Interviewer: The target is a DUF2141 domain-containing protein from Pseudomonadota: MQSIFRTLGLSLLLASGVGAAGLASAAAIEVRVQGVTTAKGTVRVAICDKATFLKDCPYAASAAARVGETVVTVDDLPPGTWAVLSFQDENDNGKLDRNALGIPKERYAFSRDARGRFGPPSFEDAAFVLRDEKAVSYIKLR

The starting minibinder is: DEAEEIYEAFLEWLRENKGEEAVEEARELAEEKFGGDFYVFLIYMAEHSRYFQKFLKELRRKLNQ

Predicted starting complex, target first:
């Protein structure tokens, strides 16, 4: 409830700016994962910067698989340049499983439909800029 | 051809590092998914296979010596 602090004294009115400014910077990515063909397991997303791309990424989230489109939101992200990897973890072991040739056994894809031709996808092809607001990334699993 | 030479070198790398079962899986994949087209197989492997990506790094290092 707002009360008339404006004339009481200067001590209460001027202290609010520091806290509010520091807390307004958290961002989010809503990942809309399409091409989910079964309701088995968990749809997982990893949010990676250039240094962590194709390695161990600093942010992750998941949701129970829903056929067609599964929405996974990653909250509390700093603004920056991020890439998204998504896969359907059908056996729910937390990992993108690979076969004897080191090929992913589960359907997966990167943001911006990034693909490789003479190697894995590049971070630059997958990445997008996240500002102080919620971004939406569409990923169709392949 | 060059694609076939790289394919055979990768099979030998697999035999040495992963064993004969991986070699047979690579042969089966090349034939069954790609109809024996080594170029298309190698492009696929470059994008998706961590082992092929490692092999390529090692091959480049050897060729640069």

Designer: All structures and outcomes here are computed predictions, with no experimental confirmation.

Interviewer: What does E25L+R50V do to the binder?

Designer: E25 touches target L101, while R50 lies against the like-charged target R98 and makes a backbone hydrogen bond with target G102. The pair is predicted to be about neutral, so the starting design remains our template. L25 adds target A100 and V50 keeps the backbone bond, but binder L29 leaves target L101. Gains and losses may cancel.

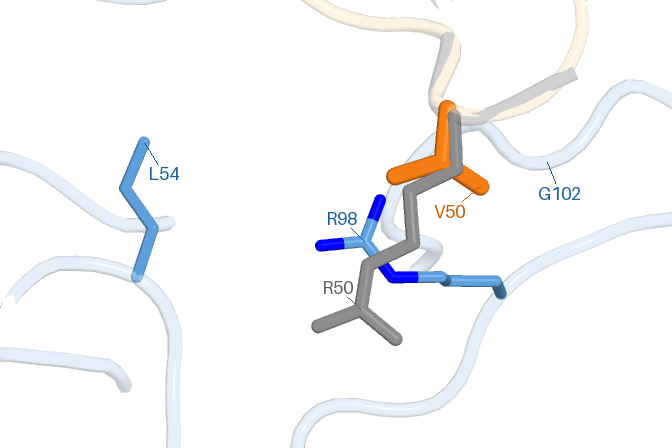
R50V near target L54, R98 and G102, with the old side chain gray, the new one orange and target residues blue. These views use one predicted model apiece and draw its polar contacts as dashes; the text goes by what most predictions agree on, which may be fewer bonds.

Interviewer: And E25W+S49V?

Designer: Both original residues meet target L101, with S49 hydrogen-bonding to its backbone from a binder loop. Predicted affinity is far lower. No reliable pose emerges. Valine lacks serine's hydroxyl and tryptophan is bulky, so either could be responsible.

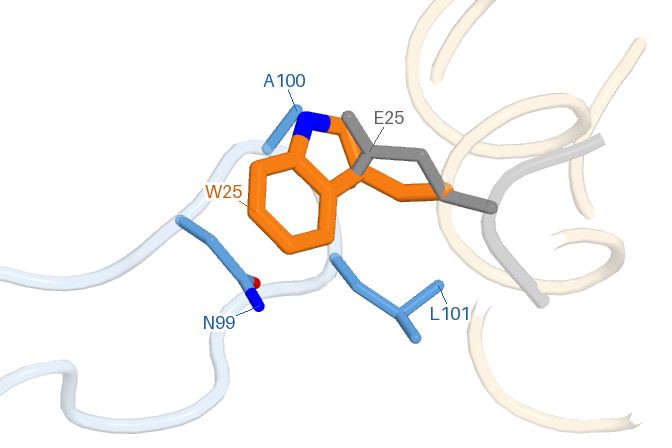
E25W beside target N99, A100 and L101.

Interviewer: What about R50S+Y51D, in helix 4?

Designer: R50 meets target R98 and G102, and Y51 covers target A100, L101 and G102. This is predicted to be strongly deleterious. The binder's placement becomes uncertain, perhaps because a carboxylate suits that nonpolar loop poorly.

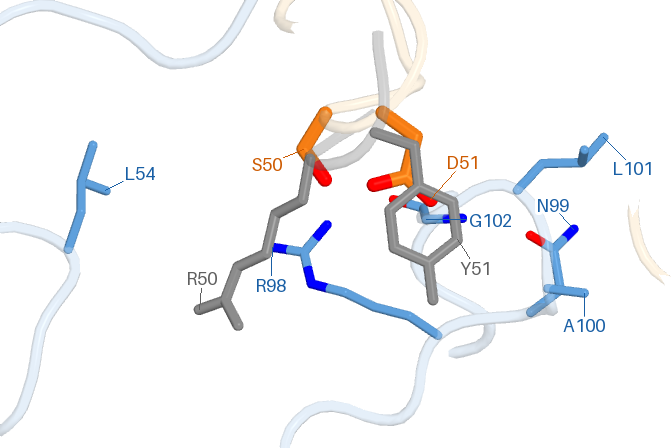
R50S+Y51D with target R98, A100, L101 and G102.

Interviewer: And R50S alone, removing the positive charge beside target R98?

Designer: Predicted affinity is lower. S50 keeps the backbone bond to target G102 and adds another hydrogen bond there, but loses target R98. Arginine's packing may outweigh the repulsion.

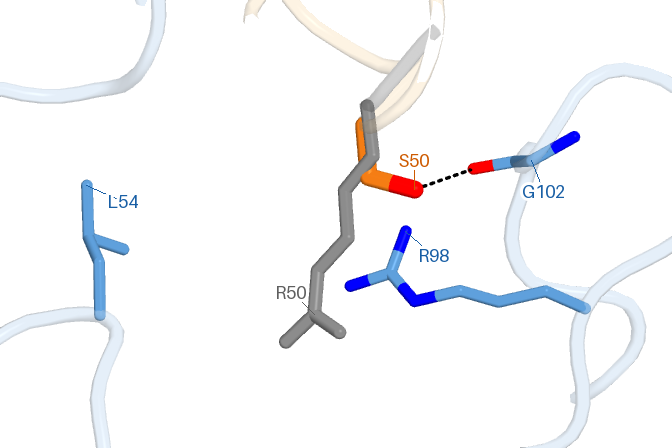
R50S near target L54, R98 and G102.

Interviewer: How does Y44M+M45F fare in helix 3?

Designer: Y44 and M45 rest on target I103, and M45 also reaches target L101. The design has much lower predicted affinity and no dependable pose. This hydrophobic patch may be selective about shape, though neither substitution is isolated.

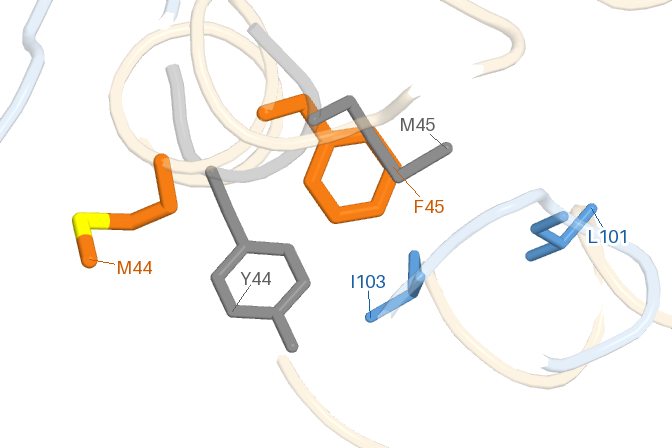
Y44M+M45F overlaid on the template's pose, by target L101 and I103.

Interviewer: What happens with E47Q?

Designer: E47 sits against target G116 and hydrogen-bonds to its backbone. The substitution is predicted to be deleterious. Glutamine retains the bond but not the packing, and a negative charge probably suits this arginine-rich region better.

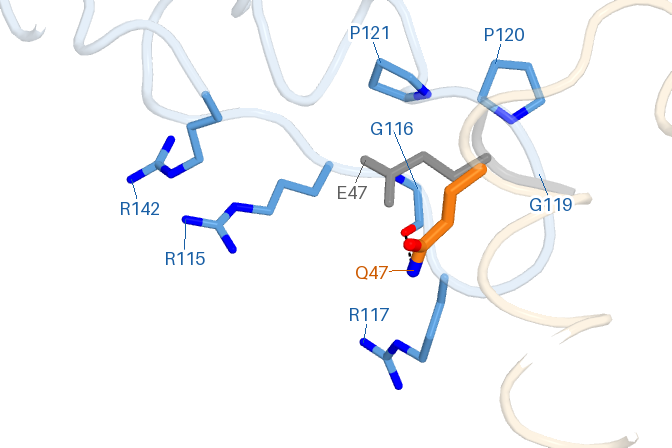
E47Q among target R115, G116, R117 and R142.

Interviewer: And next door, H48E?

Designer: H48 leans on target Y108 and hydrogen-bonds to it. Predicted affinity drops. E48 keeps a bond to Y108, and both it and binder E47 form salt bridges with target R142. However, E47 loses its bond to target G116, and binder I43 and L29 leave target F118 and L101, respectively. Those losses may outweigh the charge pairing.

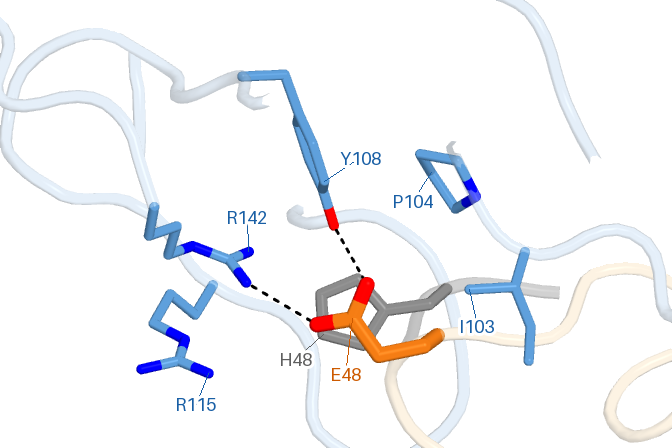
H48E with target I103, Y108 and R142.

Interviewer: What about H48Y+S49Y?

Designer: The original pair hydrogen-bonds to target Y108 and the backbone of target L101. Replacing both is predicted to be highly deleterious. The complex cannot be modelled with confidence; two large rings may crowd the end of helix 3.

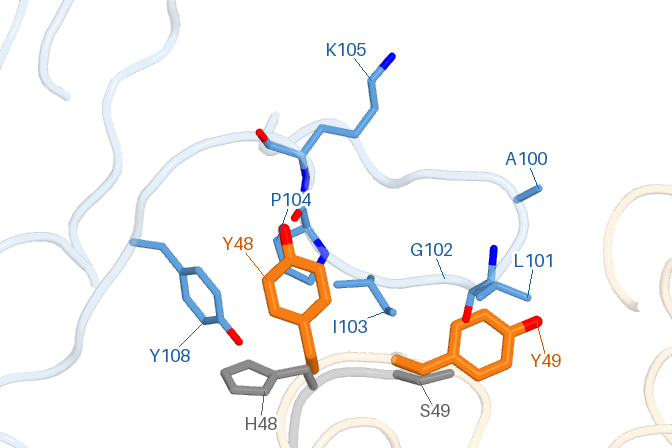
H48Y+S49Y overlaid on the template's pose, near target L101, I103 and Y108.

Interviewer: What does Y51L do?

Designer: Y51 spans target A100, L101 and G102. Leucine is predicted to be beneficial, and this design becomes the template. L51 touches only L101, while binder H48 gains a backbone hydrogen bond with target R98. A smaller nonpolar side chain may let the neighboring backbone settle closer.

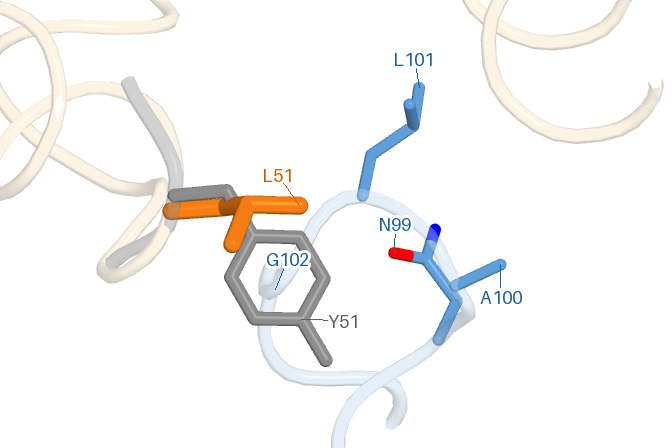
Y51L against target A100, L101 and G102.

Interviewer: On that template, what about E25D+I43E?

Designer: E25 contacts target L101, and I43 now lies along target R117 and F118. Predicted affinity is lower. D25 still reaches L101, while E43 trades its packing for a salt bridge with R117, and binder Y39 picks up F118. This design alone cannot show which substitution carries the cost.

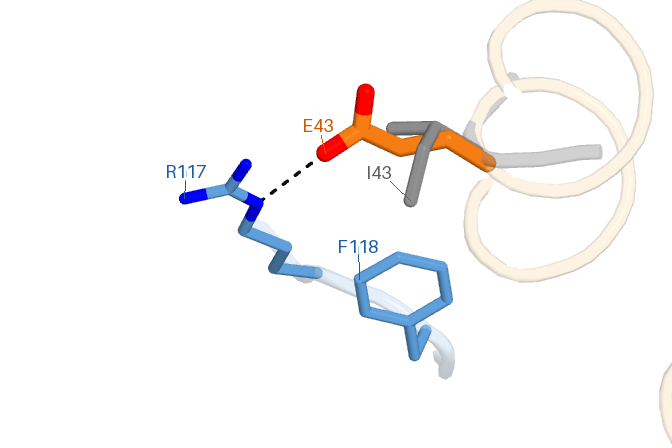
I43E beside target R117 and F118.

Interviewer: And H48A?

Designer: H48 engages target Y108 and, through a backbone bond, target R98. Alanine is predicted to be severely deleterious. No trustworthy pose remains, suggesting that the side chain reaching Y108 helps anchor the binder.

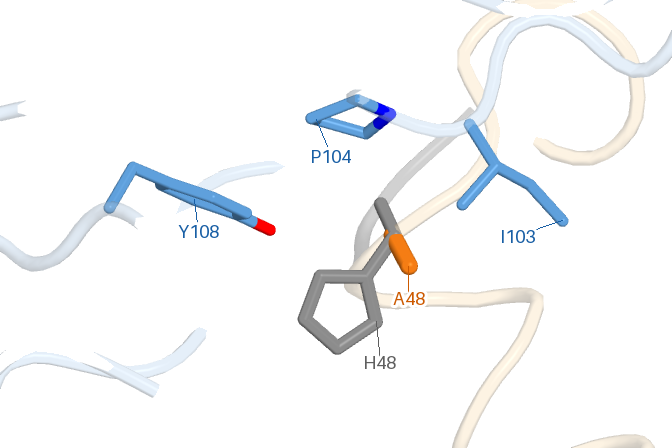
H48A near target I103, P104 and Y108.

Interviewer: How about H48K+L56F?

Designer: H48 has those same partners, and L56 has no consistent target contact. Predicted affinity falls sharply. K48 touches target I103 and Y108 but loses the hydrogen bonds and sits near target R142, which probably repels it. F56 reaches target F118, while binder I43 leaves it and binder E47 loses target G116.

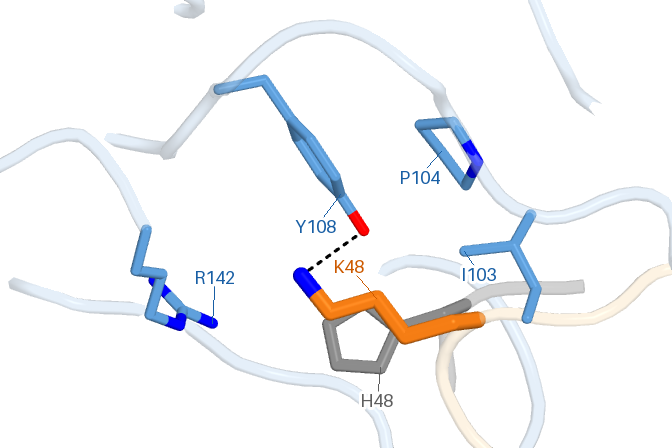
H48K with target I103, Y108 and R142.

Interviewer: What about E25D alone, shortening the side chain that touches target L101?

Designer: It is predicted to be strongly deleterious. D25 still touches L101, and binder E47 loses its bond to target G116, but the contacts hardly explain so large an effect. Since E25D+I43E suffers less, I43E seems not to be the cause of that earlier loss.

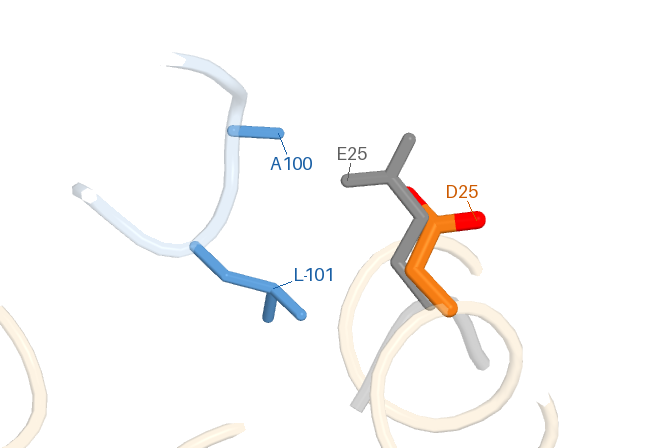
E25D beside target A100 and L101.

Interviewer: And R50W?

Designer: In this template, R50 lies against target R98 and bonds to the backbones of target L54 and G102. Predicted affinity is far lower. Tryptophan makes broad contact, including target L96, P104, Y108 and F110, yet binder I43 loses target F118 and binder E47 loses target G116. The ring may lever helix 3 away from that loop.

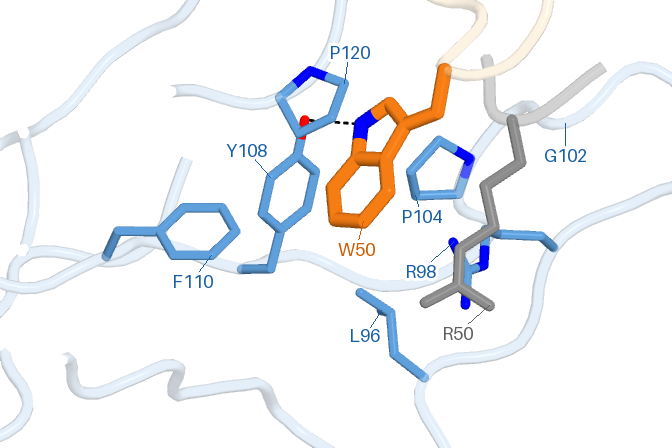
R50W among target L96, R98, P104, Y108 and F110.

Interviewer: What does E25M+H48E do?

Designer: E25 meets target L101, and H48 meets target Y108 and R98. The pair is predicted to be beneficial and joins Y51L in the template. M25 covers target A100 and L101. E48 preserves histidine's contacts and adds a salt bridge with target R142, while binder E47 gains one with target R115. Nonpolar packing and charge pairing plausibly both help, but H48E alone lowers predicted affinity in the starting design, so any benefit from it may depend on M25 or L51.

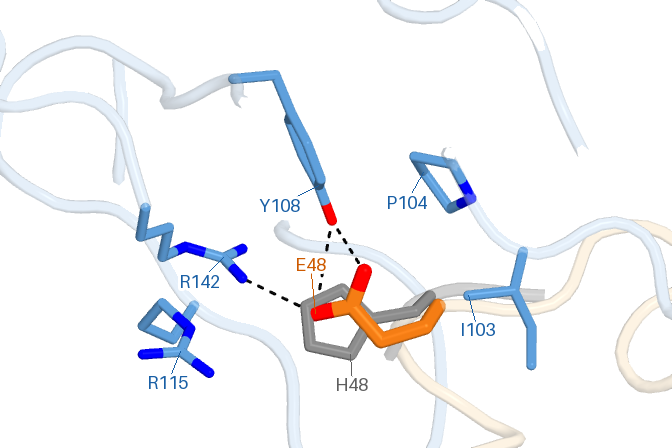
H48E with target Y108, R115 and R142.

Interviewer: How does A26W+L51I fare?

Designer: A26 and L51 both contact target L101. Predicted affinity is much lower, with no convincing pose. Either tryptophan's bulk or isoleucine's branching near the backbone could spoil the fit.

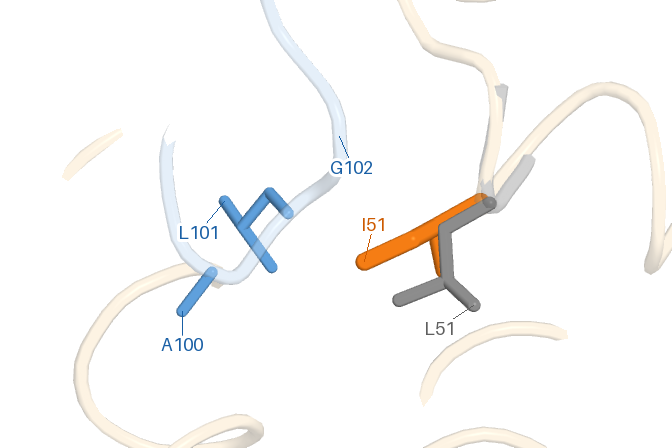
L51I overlaid on the template's pose, by target A100, L101 and G102.

Interviewer: And A26R, replacing that same alanine against target L101?

Designer: Arginine is predicted to be very deleterious. The binding arrangement is unresolved, as in the design containing A26W, which suggests there is room only for a small residue.

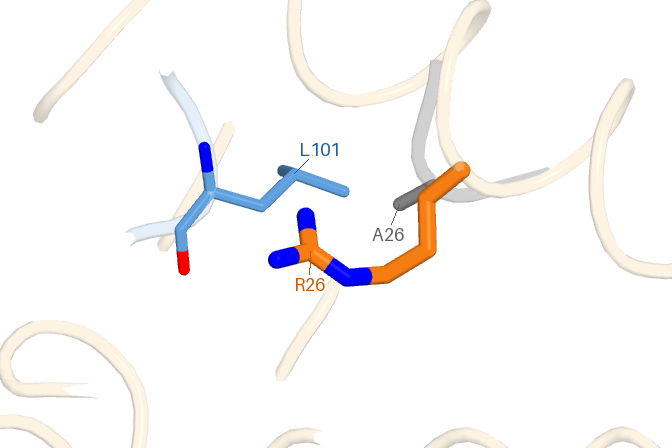
A26R overlaid on the template's pose, beside target L101.

Interviewer: Which design comes out best overall?

Designer: The one carrying E25M+H48E+Y51L, with higher predicted affinity than the start and a confidently modelled interface: DEAEEIYEAFLEWLRENKGEEAVEMARELAEEKFGGDFYVFLIYMAEESRLFQKFLKELRRKLNQ

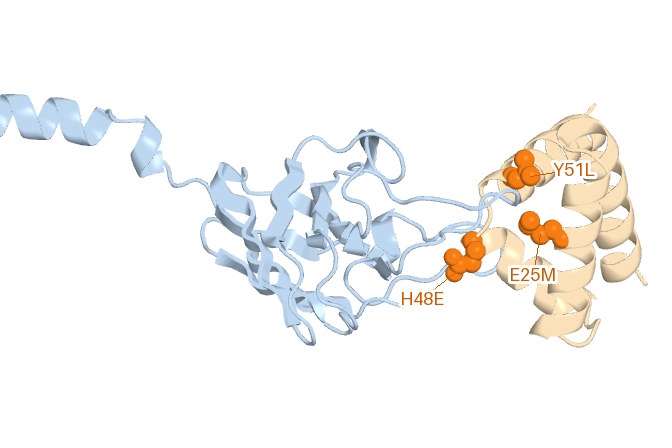
The final complex, with the target pale blue, the binder pale orange and the side chains of E25M+H48E+Y51L as orange spheres.

Interviewer: So what does this target want from a binder?

Designer: The predictions favor a fitted, nonpolar surface around target L101 and I103, built from binder M25, a small A26, Y44, M45 and L51. Binder S49 and R50 hydrogen-bond to that loop's backbone, and arginine does better at 50 than serine or tryptophan despite the nearby positive charge.

Along the target's other contact loop, they favor binder I43 and A46 against target F118, and an acidic E47 that bonds to target G116 and pairs with target R115 and R142. Binder position 48 does best with a hydrogen bond to target Y108, from histidine or, alongside M25 and L51, glutamate.

They disfavor aspartate at 25, alanine at 48, and the designs with bulk at 26, lysine at 48, aspartate at 51 or a replacement for S49. New contacts are not predicted to pay off when they come at the expense of the hold on target G116 and F118.